Client: The target is the bacterial sulfurtransferase complex subunit TusB: MEKKMFIMLTKSPYGCEEGKIRISNALAGDVVVFAQDSVYAATNPPGELAELVKSKMSEGIKFYASGPDCMARGVEPKFGIKQIDYPEMVDLIMECQLSY

The starting nanobody is: DVQLVESGGGLVQPGGSLRLSCAASGRTSSTFLSGWFRQAPGKAREFVVAIFWNGVTYDAVSLEGRFTISRDNAKNTVYLQINSLRPEDTAVYYCASLLPDPDGGGVITNEGQYWGQGTLVTVSS

In silico complex, binder last:
Amino acid sequence: MEKKMFIMLTKSPYGCEEGKIRISNALAGDVVVFAQDSVYAATNPPGELAELVKSKMSEGIKFYASGPDCMARGVEPKFGIKQIDYPEMVDLIMECQLSY
Amino acid sequence: DVQLVESGGGLVQPGGSLRLSCAASGRTSSTFLSGWFRQAPGKAREFVVAIFWNGVTYDAVSLEGRFTISRDNAKNTVYLQINSLRPEDTAVYYCASLLPDPDGGGVITNEGQYWGQGTLVTVSS
């Protein structure tokens, strides 16, 4: 049975390596959520991060962005990344918890 | 790391109310999400209610608003207020918290979850 990871990033993509490392290590079926300042990674990422995200989407990693955090910052996600609200975040967390 | 201890469970009559507490210790200031879950005998654990770091709450629709979560940051304690208790609410109630990795990178994963030992609520006449 494959483990499914829930991975939420909260820091700006400019100057934060921990988020990029976690995305690069994600496996098919894993979930990545951009929250807080990390929503900028879904809208205007540095070029190398943009390519990483596209590559991981094609590998079957699922990407989402916090709708409330996007609204607060006046940004909209690119690459077909869906905005989600707090109930959907809880659902994703629970789905991945049950896989343990 | 973080330790969670529930208290306040016990025997109550139908229609009554009960307040559960979840006292947290350790690395608590960065808690992203706290929640209450319950597990009735012979059933899967189910989500009851959660509170985010910014105070937004979300409760299970099937519970009809009878369950309210609140937080006292000065005491590092999360509460569950249960009203209009019914026999089907009999369960072990667990609190849980979700925290970012301690490296300061702001990453939150399944591995950042912490659970209490549970407290039993029995609803019977």
């Amino acid at each position: 049975m494959e483990k499914k990871m829930f991975i939420m990033l909260t820091k700006s993509p400019y100057g934060c390596e921990e988020g990029k490392i976690r995305i690069s290590n994600a496996l098919a079926g894993d979930v990545v959520v951009f929250a807080q300042d990390s929503v900028y990674a879904a809208t205007n990422p540095p070029g190398e991060l943009a390519e990483l995200v596209k590559s991981k989407m094609s590998e079957g990693i699922k990407f989402y962005a916090s709708g409330p955090d996007c609204m607060a910052r006046g940004v909209e996600p690119k690459f077909g990344i869906k905005q989600i609200d707090y109930p959907e975040m809880v659902d994703l967390i629970m789905e991945c918890q049950l896989s343990y | 790391d973080v330790q969670l201890v529930e208290s306040g469970g016990g025997l109550v009559q139908p229609g009554g109310s009960l307040r559960l507490s979840c006292a947290a210790s350790g690395r608590t200031s960065s808690t992203f999400l706290s929640g209450w879950f319950r597990q009735a005998p012979g059933k899967a654990r189910e989500f009851v209610v959660a509170i985010f770091w910014n105070g937004v709450t979300y409760d299970a629709v099937s519970l009809e608003g009878r369950f309210t979560i609140s937080r006292d940051n000065a005491k590092n304690t999360v509460y569950l207020q249960i009203n209009s208790l019914r026999p089907e609410d009999t369960a072990v109630y667990y609190c849980a918290s979700l925290l970012p990795d301690p490296d300061g990178g702001g990453v939150i994963t399944n591995e950042g979850q912490y659970w209490g030992q549970g407290t039993l609520v029995t609803v019977s006449s």

Consultant: Every structure and every statement about binding here comes from a prediction, not a measurement.

Client: Numbering straight along each chain, what do the binder substitutions Y58H, G106D and Q113T do?

Consultant: Predicted binding is improved, and this variant becomes the reference. In CDR3, Asp106 gives up a backbone-to-backbone hydrogen bond with target Thr10 but forms a salt bridge with target Lys11. Binder Thr113 hydrogen-bonds to target Gln97, which the glutamine only grazed. Binder His58 keeps the tyrosine's packing against target Pro87 and Val90. The new polar contacts plausibly help, though their effects cannot be separated.

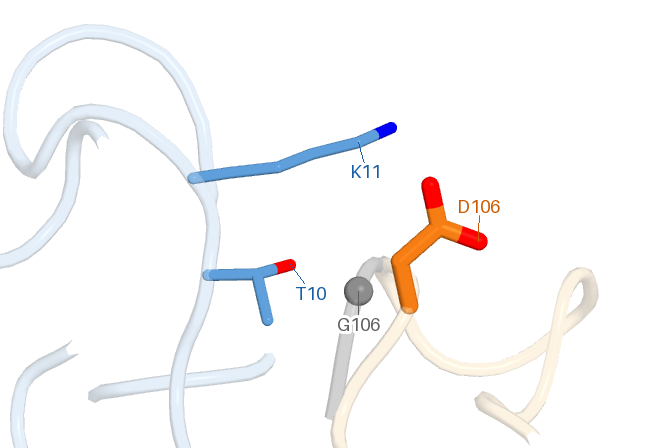
G106D beside target Thr10 and Lys11, with the old residue gray, the new one orange and the target's residues blue. Here and below, any dashes link polar atoms that lie close in one sampled model; some don't hold up in repeat predictions, and the text doesn't count them.

Client: What about F32L with G104D?

Consultant: Computed binding goes down sharply, so neither is kept. In CDR1, Phe32 rests against target Met8 and Met89, whereas the smaller leucine makes no lasting contact. Binder Asp104 also brings a negative charge up to target Glu18. Lost hydrophobic packing and charge repulsion could both contribute.

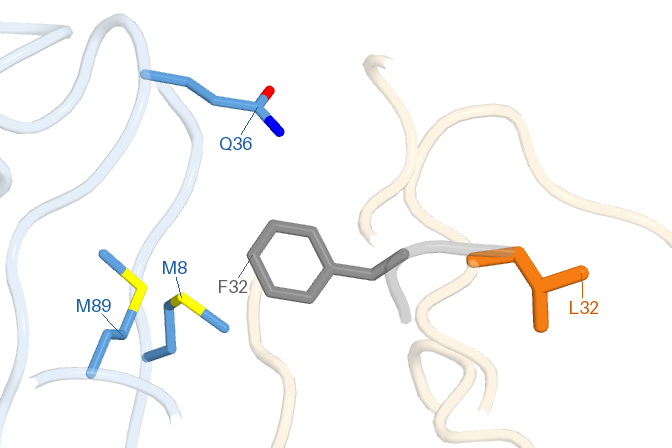
F32L with target Met8, Gln36 and Met89.

Client: How does T31I with G105D fare?

Consultant: It ranks higher and becomes the reference. Binder Gly105 only skimmed the surface, while Asp105 packs against target Cys16 and Glu18 and hydrogen-bonds to the latter's backbone. A short carboxylate suits the exposed backbone amides near the start of a helix. Binder position 31 has no stable contact before or after, so the aspartate is the likelier contributor, although it is not tested alone.

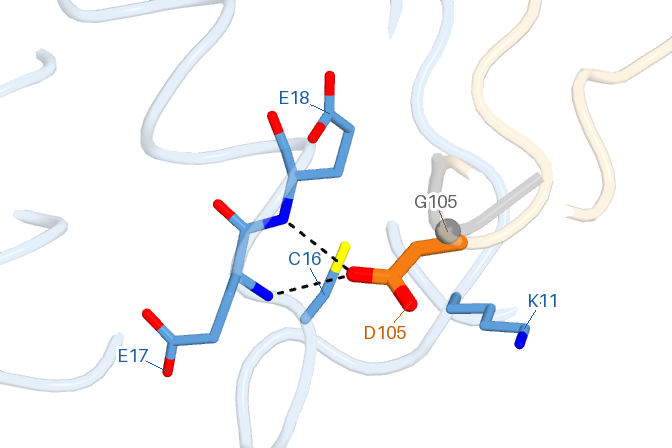
G105D with target Lys11, Cys16, Glu17 and Glu18.

Client: And A50Y, D105Q and T109L together?

Consultant: That is a much poorer predicted binder, and the reference stands. Binder Tyr50 gains packing against target Val90, but Gln105 loses the aspartate's hold on target Cys16 and Glu18. Binder Leu109 also loses the threonine's contact with target Ile7. The CDR3 losses may outweigh whatever the ring adds.

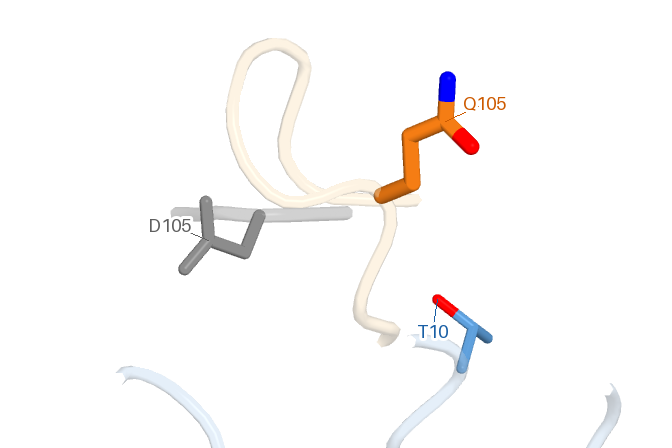
D105Q near target Thr10, with the old binder laid onto the new pose.

Client: What happens with F32W, D105S and T109S?

Consultant: Predicted binding is reduced, so these are dropped. The binder's larger Trp32 reaches target Ile93 as well as Met8 and Met89. However, binder Ser105 lacks the hydrogen bond to the backbone of target Glu18, and binder Ser109, missing threonine's methyl group, hardly reaches target Ile7. Extra aromatic surface apparently does not make up for a looser CDR3.

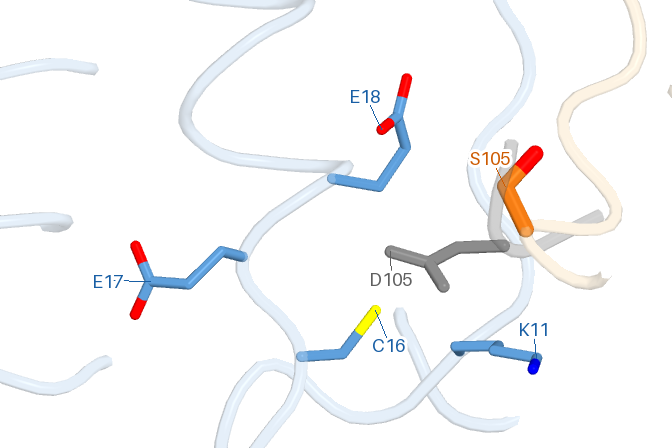
D105S with target Lys11, Cys16, Glu17 and Glu18.

Client: What do G104A and T109I do?

Consultant: They are predicted to weaken binding greatly and are not kept. Binder Ile109 still lies against target Ile7, and binder Ala104 now presses on target Glu18. Next door, the binder's Asp105 trades its packing on target Cys16 and Glu18 for a salt bridge to Lys11. The loop seems to rearrange, but the contacts do not explain so large a drop.

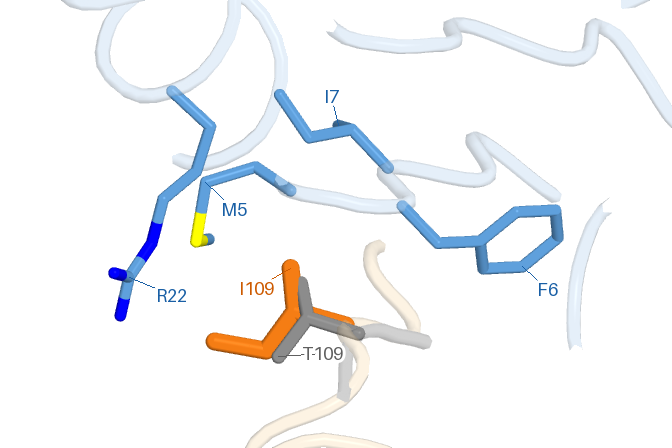
T109I with target Met5, Phe6, Ile7 and Arg22.

Client: How about L33Y, D105S and N110R?

Consultant: This variant ranks far lower than the reference. Binder Asn110 hydrogen-bonds to the target backbone at Lys4, Phe6 and Cys96. Arginine makes none of those bonds, retaining only packing against target Met5 and Tyr100, and is probably too long for the site. Binder Ser105 again loses its hydrogen bond, while binder Tyr33 touches target Ile93 as leucine did.

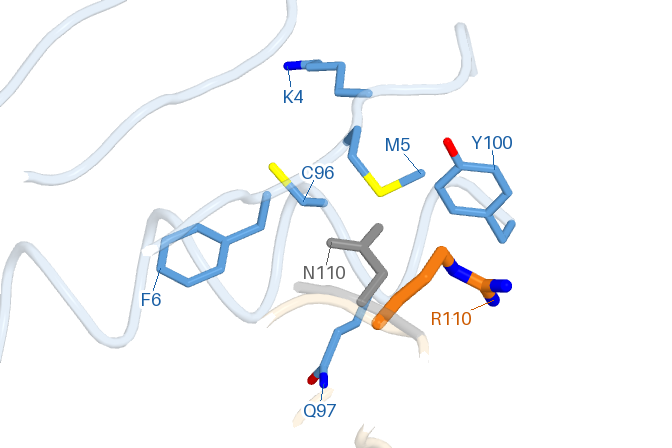
N110R with target Lys4, Met5, Phe6, Cys96 and Tyr100.

Client: And N110M by itself?

Consultant: Computed binding goes down steeply, so the asparagine stays. Methionine packs against target Phe6, Ile93 and Gln97 but cannot reproduce the amide's hydrogen bonds to the backbone. Binder Thr113 also lets go of target Gln97. This single substitution shows that the position matters in the model, and suggests that hydrophobic contact cannot replace its polar network.

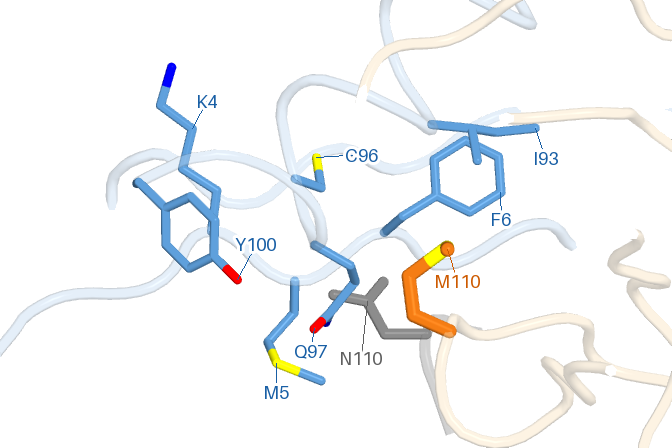
N110M with target Lys4, Phe6, Ile93, Cys96 and Gln97.

Client: What comes of D105E, N110E and E111Y?

Consultant: Predicted binding is greatly reduced, and none is carried forward. Binder Glu110 touches only target Met5; unlike an amide, a carboxylate cannot donate hydrogen bonds to backbone carbonyls. Binder Tyr111 forfeits the glutamate's salt bridge with target Arg22. Binder Glu105 loses target Cys16 and Glu18 despite keeping the charge, hinting that length matters there.

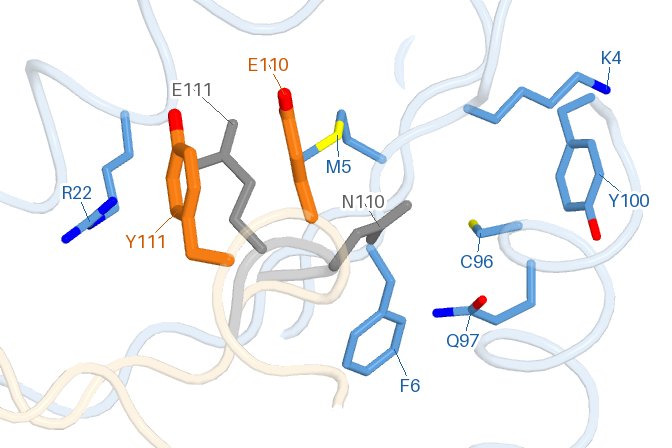
N110E and E111Y with target Lys4, Met5, Phe6, Arg22 and Cys96.

Client: What does G104P do alone?

Consultant: It is predicted to weaken binding, so glycine remains. Proline packs against target Glu18, which glycine scarcely met. Binder Asp105 then shifts its contacts from target Cys16 and Glu18 toward Lys11, and binder Asp101 ends up near the like-charged target Glu18. Glycine's small size or flexibility may let this loop settle more favorably.

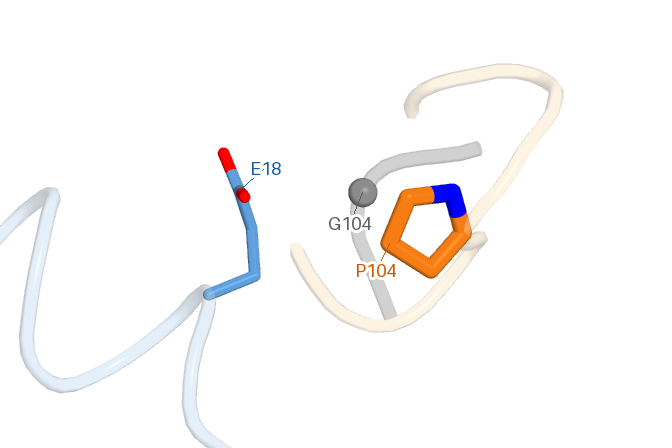
G104P with target Glu18.

Client: How do I108F, T109E and E111V fare?

Consultant: They give a far poorer predicted binder and are discarded. In the reference, binder Ile108 pairs backbones with target Met8 and packs against it, binder Thr109 meets target Ile7, and binder Glu111 bridges to target Arg22. The variant cannot be placed reliably on the target, so there are no new contacts to interpret and no single substitution to blame.

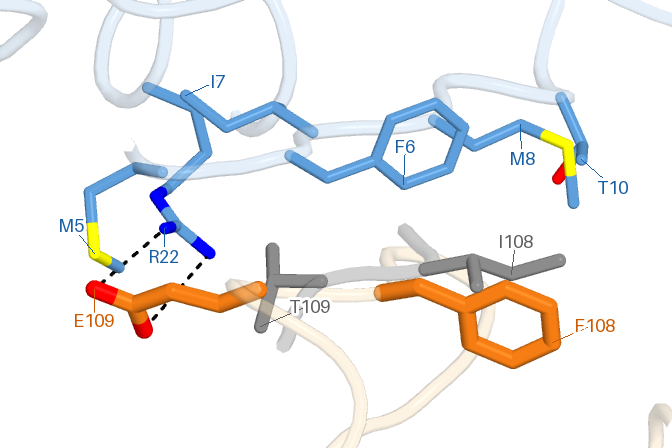
I108F and T109E with target Met5, Phe6, Ile7, Met8, Thr10 and Arg22.

Client: What about F52P with T113S?

Consultant: The pair ranks lower, leaving the reference as it is. In CDR2, Pro52 keeps target Tyr86 and Val90 but not Met89, and the binder's Val56 and His58 lose contact with target Tyr86 and Pro87, respectively. Binder Ser113 leaves target Gln97 for target Leu98 and the Ser99 backbone. Either a proline-induced shift in CDR2 or that change of partners could be responsible.

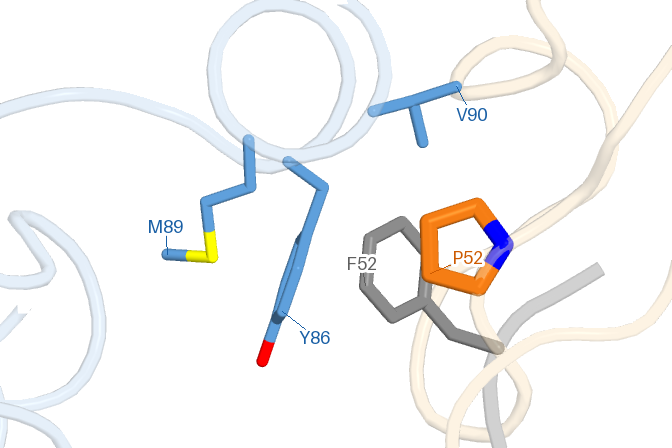
F52P with target Tyr86, Met89 and Val90.

Client: And F52L on its own?

Consultant: Computed binding goes up, making this the reference. Leucine keeps the packing against target Tyr86 and Val90 and, like proline, gives up Met89. Binder Leu33 gains contact with target Met94, while binder Asn54 loses its hydrogen bond to target Tyr86. Leucine may fit this helix more comfortably, but the contacts alone do not clearly explain the gain.

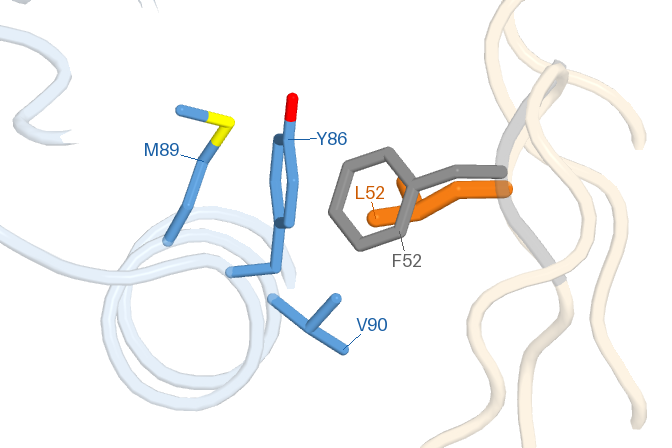
F52L with target Tyr86, Met89 and Val90.

Client: What is the effect of D105A with I108Q?

Consultant: Predicted binding is reduced, and neither is retained. Binder Gln108 touches target Ile7 but loses isoleucine's packing and backbone pairing with target Met8. Binder Ala105 contacts target Thr10 instead of Cys16 and Glu18, and binder Asp106 loses its salt bridge to target Lys11. Isoleucine favors an extended backbone, so it may help align CDR3 with the target's strand.

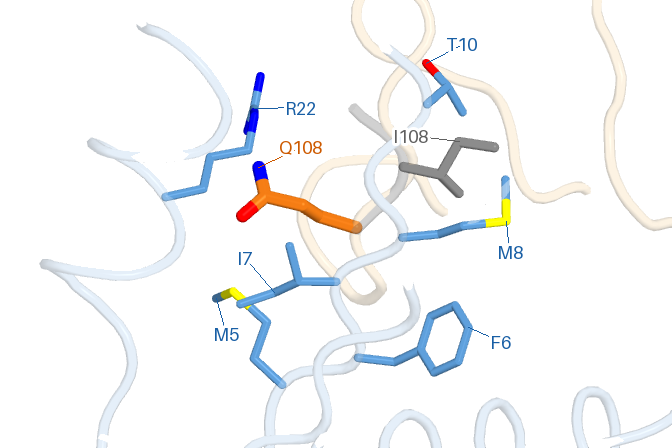
I108Q with target Met5, Phe6, Ile7, Met8, Thr10 and Arg22.

Client: How about L52F, G104L and D106L?

Consultant: Together they rank far lower, so the reference holds. Restoring binder Phe52 recovers contact with target Met89 but undoes a favorable substitution. Binder Leu104 puts bulk against target Glu18. Binder Leu106 keeps its backbone hydrogen bond to target Thr10 but cannot form the salt bridge with Lys11. Each could carry part of the cost.

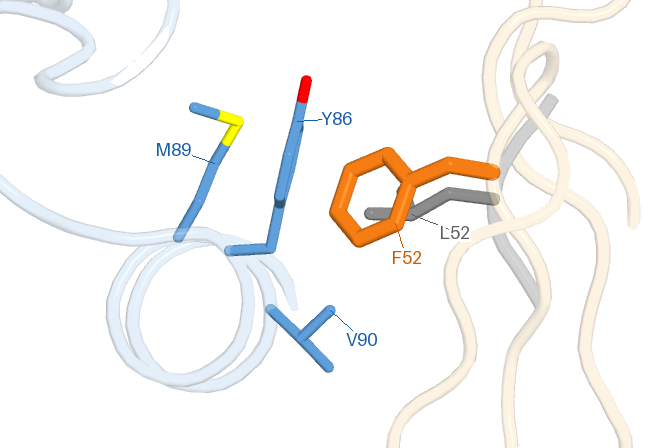
L52F with target Tyr86, Met89 and Val90.

Client: What happens with A50F and G104R?

Consultant: Computed binding goes down, and both are set aside. Where the small originals made only glancing contact, binder Phe50 packs against target Met94 and binder Arg104 forms a salt bridge with target Glu18. Yet binder Asp105 loses both its packing and its hydrogen bond to the target backbone. The new salt bridge may displace a more useful interaction, though the added ring could also be unfavorable.

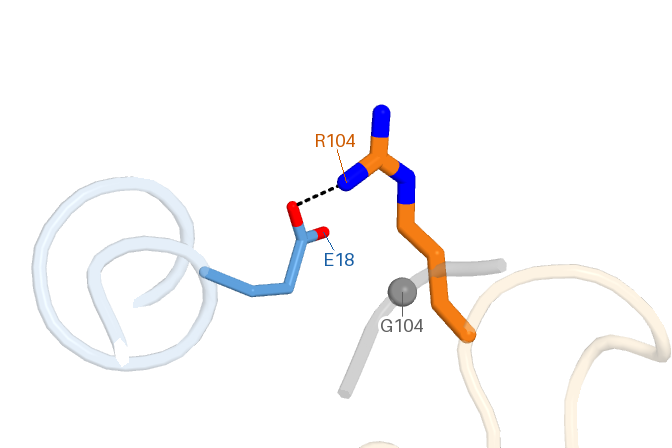
G104R with target Glu18.

Client: And H58R, V107K and T109W?

Consultant: These are predicted to weaken binding substantially and are not adopted. Binder Val107 packs against target Leu9 and Glu18; lysine forms a salt bridge with that glutamate but loses Leu9 and approaches the positive target Arg22. Binder Trp109 leaves target Ile7 for Arg22. Binder Arg58 swaps a hydrogen bond to target Asp91 for a salt bridge and loses Pro87. Binder Asp105 also loses its hydrogen bond. The new charge pairs seem unable to offset the disrupted fit.

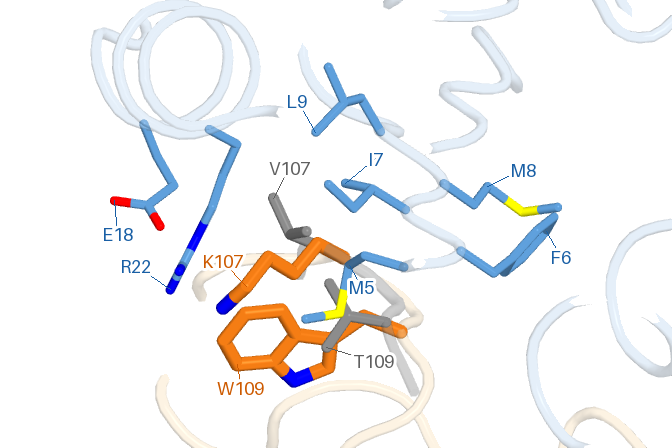
V107K and T109W with target Ile7, Leu9, Glu18 and Arg22.

Client: Which design is best overall?

Consultant: The one carrying T31I, F52L, Y58H, G105D, G106D and Q113T. It is a far better predicted binder than the starting nanobody, with a confidently modelled interface. Its sequence is: DVQLVESGGGLVQPGGSLRLSCAASGRTSSIFLSGWFRQAPGKAREFVVAILWNGVTHDAVSLEGRFTISRDNAKNTVYLQINSLRPEDTAVYYCASLLPDPDGDDVITNEGTYWGQGTLVTVSS

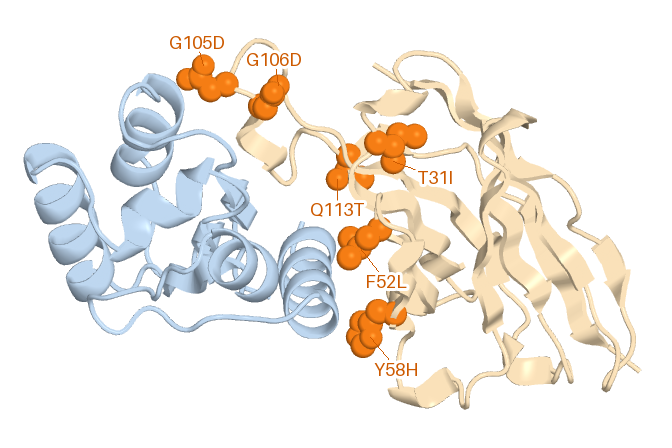
The final complex, with the target pale blue, the binder pale orange and side chains that differ from the start as orange spheres.

Client: So what does this target want from a binder?

Consultant: The predictions favor a CDR3 that follows the target's strand from Met5 to Leu9, using compact branched side chains at binder Val107, Ile108 and Thr109. Binder Asn110 supplies a short amide that bonds to the target backbone. Around these, the preferred design has Asp105 at the backbone of target Glu18, Asp106 facing target Lys11, Glu111 facing target Arg22, and Thr113 bonded to target Gln97.

The target's helical surface around Tyr86, Met89, Val90 and Met94 suits hydrophobic cover from binder Phe32, Leu33, Phe37, Phe47 and Leu52, with binder His58 bonding to target Asp91.

The predictions argue most directly against replacing binder Asn110 or Gly104: every variant that does so ranks lower, including a single substitution at each. Aromatic rings at binder position 50 and replacements for binder Asp105 or Thr109 also look unfavorable, though that evidence comes only from combinations. In general, they favor preserving hydrogen bonds to the target backbone over adding bulk or a salt bridge at their expense.